# Fitting an antibody to a helical DUF1798 surface

How does an antibody grip helices on which acidic side chains lie among aromatic and other nonpolar ones? Covering nonpolar surface is usually favorable, but a charged group pulled away from water needs a new partner. The target posing this problem is a DUF1798 domain-containing protein from Bacillaceae.

Target sequence: MELITSSKELLTLLEECMERFNKHEVKPEKTEEYFFNQVKPSFERATTSIQIWKPLANDWIIKNKPKYIHVTQLDSTIEHIEQVVLQSFYRDINRQRFYNLHHSVEYVVESILDEMESED

Starting antibody Fv: VH: EVQLVQSGAEVKKPGESLKISCKGSGYTSTTGSIGWVRQMPGKGLEWMGDINLDRGYIYYSEKFKVQVTISADKSISTAYLQWSSLKASDTAMYYCARSKKGSPTALAYWGQGTLVTVSS VL: DIVMTQTPLSLSVTPGQPASISCRSSQSLDPFFPNRGLHWYLQKPGQSPQLLIYEVSNRFEGVPDRFSGSGSGTDFTLKISRVEAEDVGVYYCMQGAQFPKTFGQGTKVEIK

Modelled complex:
């Protein structure tokens, strides 16, 4: 229940990040105004979503032992979410790197949702 | 059962535009992707890009990003591969392929291929 | 880009004998998609590629049990326990763990 909702929120965040990344072709200047008005609110939303999602995903993986998802992937997934959010604004990485970060998060989150649908 | 049916063979001249199609049936998943793969005469397989069917975003190979446009019409379960200006070097077989449910990294179900011949 | 290197590039096999094809990636596939990023395809003469083995070791529907896959990290193997005439064609490994997805060069399997 809460894991499904928090997983879907993360996917919504990822979609917003992909749209933002694709919308801009030029790296923005890293000003305080840009950070406080645009970057920080999005990063705080992501952090809040991660704080809800991580313990739920961890407990679910430990209990259900899904074939293709391990708890060791959670820390890297969280790091990738944070990078996806930041890089959707700053573009300090190229498109292929951004795609791979985005895809790695999507893979883990979607896999959890798919397994939960199979259970019930 | 999953089936992908591609549009028929094309004979074109350099500079002409072209849009080929890949119509899918037999799948009910709201997730998954359609990938495009090129095979030049006598050569191996080259991945060109994927389109996510649920969320609509596109992963391009850097090699092909400026050469083709990938799109889809979800209402008719059809993906497209499009050139604005064909070159003789675009002569190849083009396959579409769909991911398997629960296995997002694989190209599981393949179309029959569309032969595109570009010559004066 | 992850380079996939297949060996051998060509095999001539007596019917009924085993065959083995190696696929090596230029970097580990495990960090993002453990045991899930490597797939094997067969392209028979004049046909579309067909999935044989997905996610390292799972046979796709309709694939005979003489085909098996194994490996992890950077080293993967496709084995055919007993080659039959219908197994001729070009075998490709493909990694989907990182964009861009990349194929090996192919291994052509022929009957002696």
């Amino acid at each position: 229940m809460e894991l499904i909702t928090s997983s879907k929120e993360l996917l919504t965040l990822l979609e917003e990040c992909m749209e933002r990344f694709n919308k801009h072709e030029v790296k923005p200047e890293k000003t305080e105004e840009y950070f406080f008005n645009q970057v920080k609110p999005s990063f705080e939303r992501a952090t809040t979503s991660i704080q809800i999602w991580k313990p739920l995903a961890n407990d679910w993986i430990i209990k259900n032992k899904p074939k293709y998802i391990h708890v060791t992937q959670l820390d890297s997934t969280i790091e990738h979410i944070e990078q996806v959010v930041l890089q959707s604004f700053y573009r300090d990485i190229n498109r292929q790197r951004f795609y791979n970060l985005h895809h790695s998060v999507e893979y883990v989150v979607e896999s959890i949702l798919d397994e939960m649908e199979s259970e019930d | 059962e999953v089936q992908l049916v591609q549009s028929g063979a094309e004979v074109k001249k350099p500079g002409e535009s072209l849009k080929i199609s890949c119509k899918g049936s037999g799948y009910t998943s709201t997730t998954g992707s359609i990938g495009w793969v090129r095979q030049m005469p006598g050569k191996g397989l080259e991945w060109m890009g994927d389109i996510n069917l649920d969320r609509g975003y596109i992963y391009y190979s850097e090699k092909f990003k400026v050469q083709v446009t990938i799109s889809a019409d979800k209402s008719i379960s059809t993906a497209y591969l499009q050139w604005s200006s064909l070159k003789a070097s675009d002569t190849a077989m083009y396959y579409c392929a769909r991911s398997k449910k629960g296995s997002p990294t694989a190209l599981a179900y393949w179309g029959q291929g569309t032969l595109v011949t570009v010559s004066s | 880009d992850i380079v996939m290197t297949q060996t051998p590039l060509s095999l001539s096999v007596t019917p009924g004998q085993p065959a083995s094809i190696s696929c090596r990636s230029s970097q580990s596939l495990d960090p993002f998609f453990p045991n899930r990023g490597l797939h094997w395809y067969l392209q028979k003469p004049g046909q579309s590629p067909q999935l044989l083995i997905y996610e390292v070791s799972n046979r796709f529907e309709g694939v005979p049990d003489r085909f098996s896959g194994s490996g992890s990290g950077t080293d993967f193997t496709l084995k055919i326990s007993r080659v039959e005439a219908e197994d001729v064609g070009v075998y490709y490994c493909m990694q989907g763990a990182q964009f861009p997805k990349t194929f090996g060069q192919g291994t052509k399997v022929e009957i002696k």

All structures and binding outcomes here are predictions, with no measurements behind them. HC and LC mark the antibody's heavy and light chains, each numbered sequentially; residues without a chain label belong to the target.

## CDR-H2 and the light-chain loops

Step 1. What does HC R55F do in CDR-H2?

Prediction: It underperforms the working design in silico. The arginine lies against L11 and forms a salt bridge with E15, whereas the variant cannot be placed reliably. Phenylalanine might suit the leucine, but probably cannot make up for the charge pair.

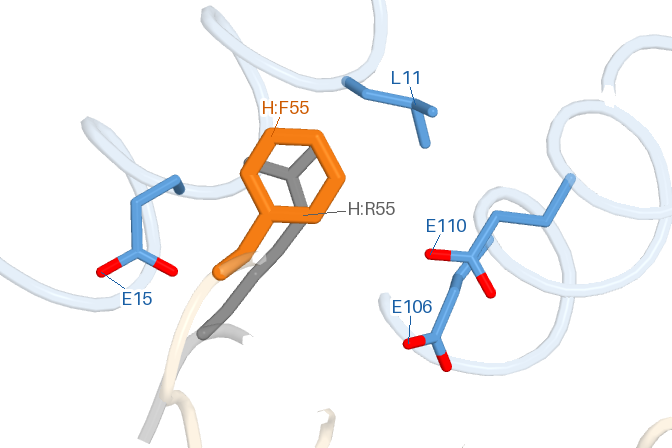
HC R55F is shown with the old side chain gray, the new one orange, and target L11, E15, E106 and E110 blue. The close-ups each come from a single predicted structure, whose polar contacts are dashed; the description keeps to bonds found in a majority of the models.

Step 2. How does HC Y57S/LC N58K fare?

Prediction: The pair underperforms. Originally, HC Y57 rests on M18 and H102, while LC N58 in CDR-L2 hydrogen-bonds to Y68. The variant's binding position is uncertain, and either edit could be responsible.

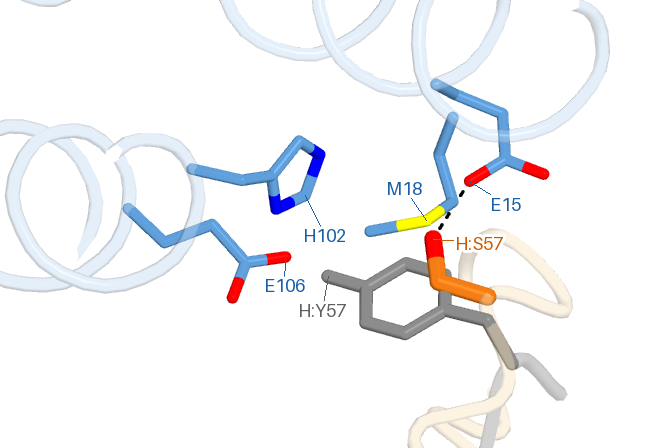
HC Y57S appears with target E15, M18, H102 and E106.

Step 3. What follows from LC N35H in CDR-L1?

Prediction: It roughly ties with the working design and is not kept. The asparagine only grazes Y68, and histidine finds no lasting partner, suggesting a peripheral position. A new salt bridge from HC R55 to E110 brings no evident benefit.

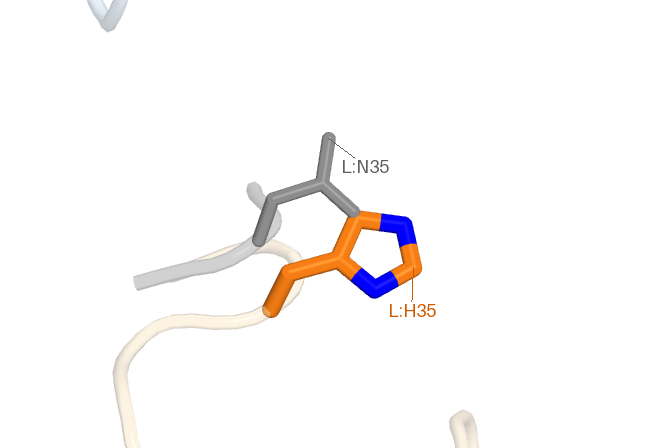
LC N35H has no target residue close enough to draw.

Step 4. And LC F99S in CDR-L3?

Prediction: It underperforms by a wide margin. The phenylalanine nestles against Y99, N100 and H103, and its backbone hydrogen-bonds to N100. With serine, no dependable complex emerges, presumably because a small polar side chain cannot cover this aromatic patch.

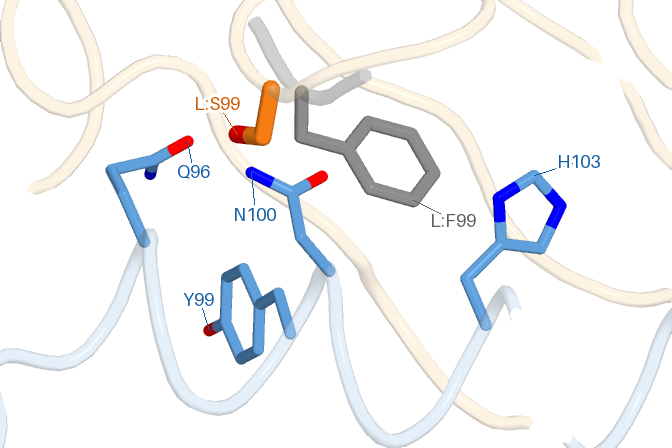
LC F99S, laid onto the earlier design's pose, is shown with target Q96, Y99, N100 and H103.

## CDR-H3 and CDR-L1

Step 5. What comes of HC S103A/HC P104R/LC F32P?

Prediction: The trio outperforms in silico and becomes the working design. HC P104 leaned on Y107; arginine instead forms salt bridges with E110 and D114, a helical turn apart. HC 103 has no stable contact either way, and LC P32 only brushes S104 where phenylalanine covered H80 and S104. Charge pairing is a plausible cause, but no edit is tested alone.

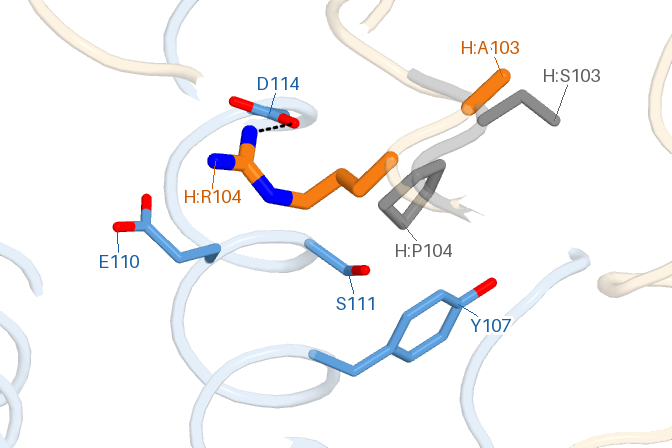
HC P104R and HC S103A appear with target Y107, E110, S111 and D114.

## CDR-H2 and CDR-L3

Step 6. How does the interface respond to HC Y57P?

Prediction: This edit underperforms. Tyrosine contacts M18 and H102 and hydrogen-bonds to E106, which proline scarcely reaches. Nearby, HC R55 loses its bonds to T12 and E15. Both replacements tried at HC 57 remove the aromatic ring, which suggests that it matters.

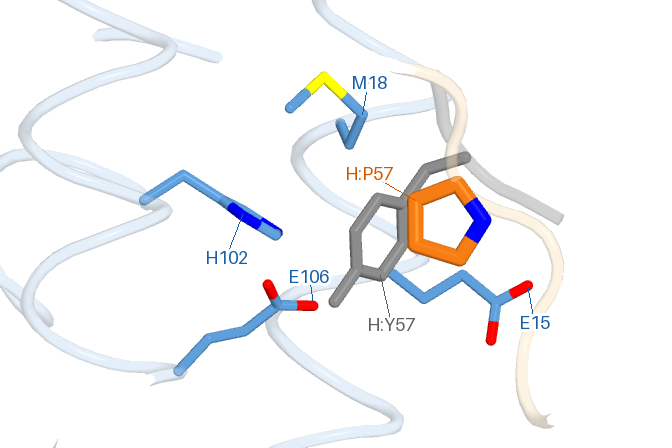
HC Y57P is drawn beside target E15, M18, H102 and E106.

Step 7. What about exchanging rings with HC Y59H?

Prediction: Histidine underperforms. Tyrosine touches M18, Y99 and H103 and hydrogen-bonds to H102 and E106; histidine retains only Y99. HC N52 and HC Y57 also lose their hydrogen bonds to E106, so the shorter side chain seems to unsettle a shared network.

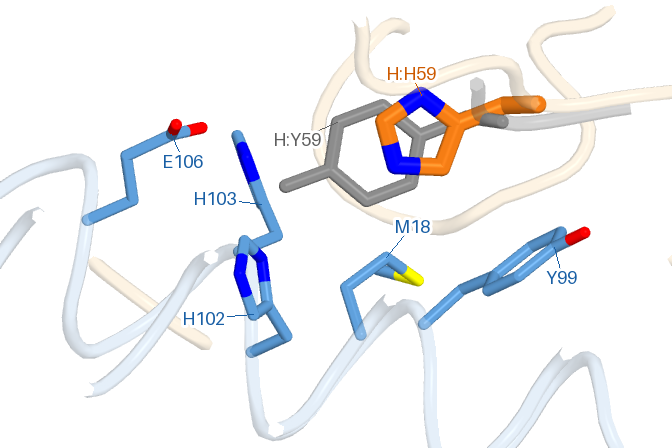
HC Y59H appears among target M18, Y99, H102, H103 and E106.

Step 8. Where does LC Q98L in CDR-L3 lead?

Prediction: It outperforms the working design and is kept. Glutamine both touches and hydrogen-bonds to N100, while leucine simply lies against it. An exposed hydrogen bond competes with water, so nonpolar contact may be worth more here.

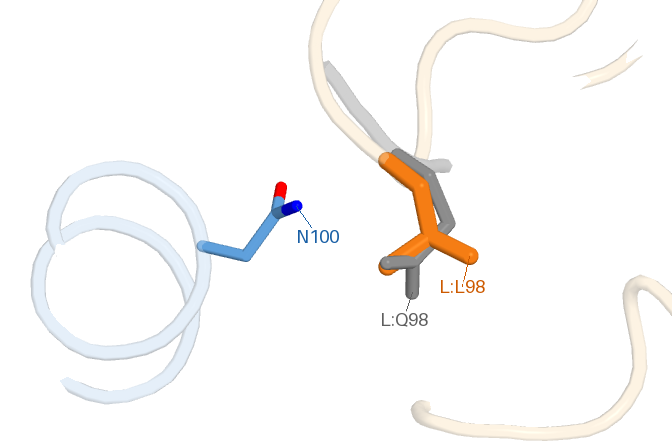
LC Q98L is shown beside target N100.

Step 9. What does lengthening a CDR-H2 acid with HC D54E do?

Prediction: Glutamate outperforms in silico and carries forward. Neither side chain holds a persistent contact with the target, so the contacts do not explain the gain.

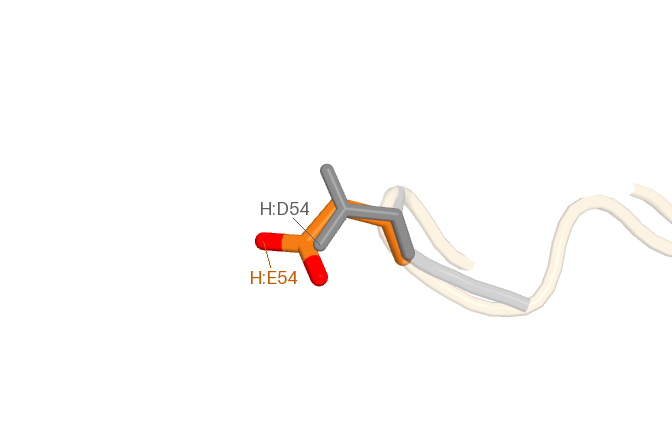
HC D54E is shown with no target residue within drawing range.

Step 10. How does HC Y59H fare in this updated working design?

Prediction: It underperforms, now severely. Histidine again keeps only Y99, giving up M18, H102, H103 and E106, and the same two neighboring hydrogen bonds to E106 disappear. The repeat supports a need for tyrosine's reach and hydroxyl.

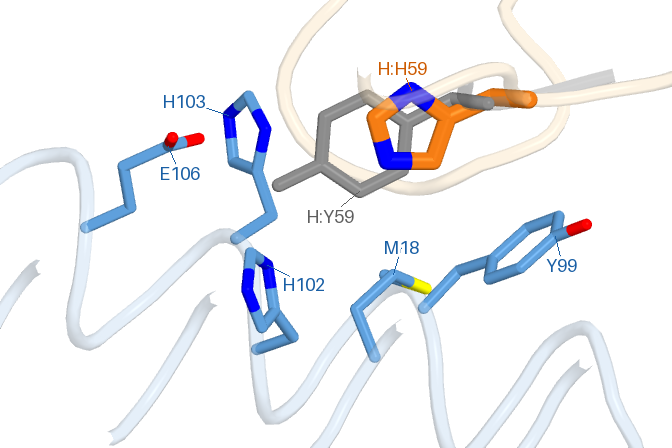
HC Y59H is drawn with target M18, Y99, H102, H103 and E106.

Step 11. What happens with HC N52D, also in CDR-H2?

Prediction: The variant greatly underperforms. Asparagine hydrogen-bonds to E106, whereas aspartate, nearly identical in shape, puts a negative charge beside it. Repulsion is the likely cost. HC Y57 loses its bond to E106 too, and HC R55 pairs with that glutamate while leaving L11 and T12.

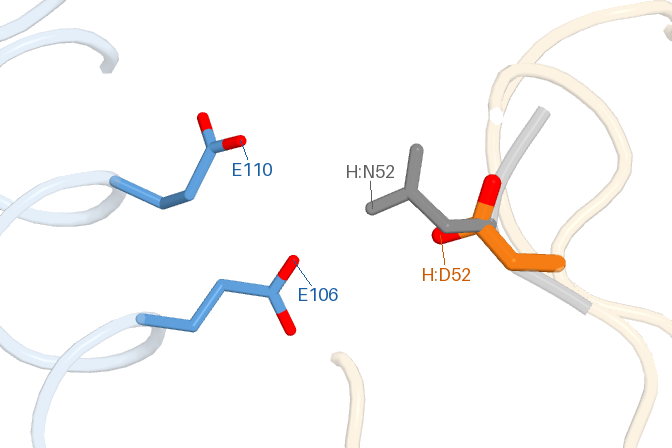
HC N52D appears with target E106 and E110.

## The heavy-chain loops and their light-chain neighbors

Step 12. What results from HC G32Y/HC L53P, in CDR-H1 and CDR-H2?

Prediction: Together they outperform the working design, and both are kept. Neither position steadily engages the target before or after. Elsewhere, hydrogen bonds appear from HC K101 to the S118 backbone, from the HC G102 backbone to D114, and from LC E55 to Y107, while LC F33 leaves H103. The pair may act indirectly through loop shape.

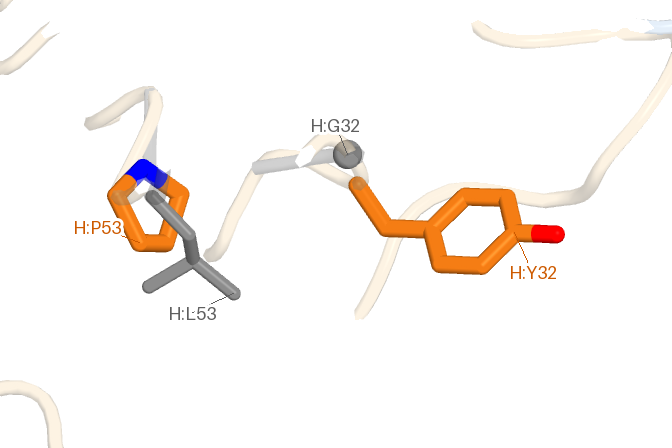
HC G32Y and HC L53P have no target residue near enough to draw.

Step 13. How does HC K101R/LC L98Q/LC P100Q compare?

Prediction: It underperforms in silico. In CDR-H3, the lysine touches D114 and bonds to the backbone of E117 and S118. Arginine adds a salt bridge to D114, but HC R104 loses its own to E110, and HC Y57 leaves M18. In CDR-L3, position 98 still meets N100 and position 100 still skims Q96. Undoing step 8 may contribute, though the effects cannot be separated.

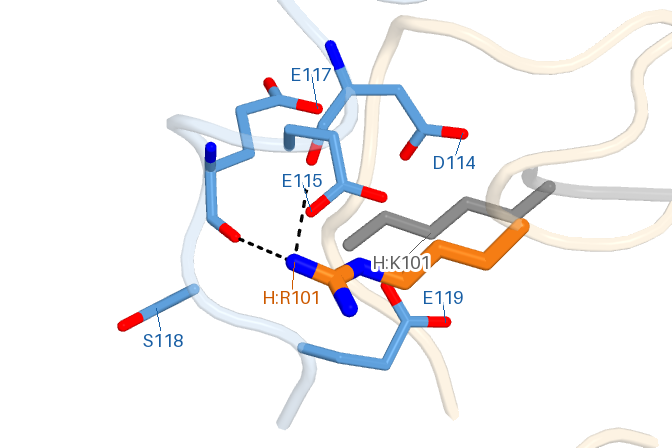
HC K101R is shown with target D114, E115, E117, S118 and E119.

Step 14. What about HC K101N/LC F33N/LC P100L?

Prediction: This combination underperforms heavily. Beforehand, HC K101 engages D114, E117 and S118, while LC F33 and LC P100 make only glancing contact with Q73 and Q96, respectively. The variant has no trustworthy bound arrangement, so the cause remains open.

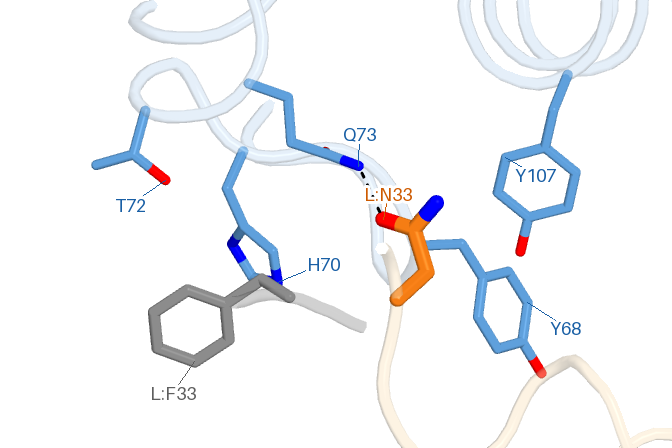
LC F33N appears with target Y68, H70, T72, Q73 and Y107.

## The whole interface

The best design is the one from step 12, which far outperforms the start in silico and has a confidently modelled interface. It carries HC G32Y/L53P/D54E/S103A/P104R and LC F32P/Q98L.

Final sequence: VH: EVQLVQSGAEVKKPGESLKISCKGSGYTSTTYSIGWVRQMPGKGLEWMGDINPERGYIYYSEKFKVQVTISADKSISTAYLQWSSLKASDTAMYYCARSKKGARTALAYWGQGTLVTVSS VL: DIVMTQTPLSLSVTPGQPASISCRSSQSLDPPFPNRGLHWYLQKPGQSPQLLIYEVSNRFEGVPDRFSGSGSGTDFTLKISRVEAEDVGVYYCMQGALFPKTFGQGTKVEIK

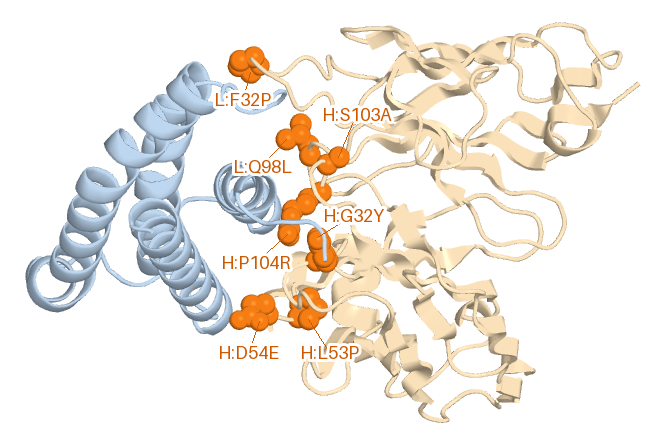
The final complex shows the target in pale blue and the binder in pale orange, with side chains that differ from the start as orange spheres.

What does this target want from a binder? The predictions favor aromatic side chains over M18, Y99, H102 and H103, supplied by HC Y57, HC Y59 and LC F99, with LC L98 against N100. They favor neutral hydrogen-bond donors around E106, namely those two tyrosines and HC N52. On either side, they favor positive charge: HC R55 at E15 and, on evidence from combined edits only, HC R104 at E110 and D114, with HC K101 nearby.

The changes to avoid, by the same predictions, are placing an acid beside E106, shrinking the central aromatics, and trading the salt bridge at HC 55 for a nonpolar ring.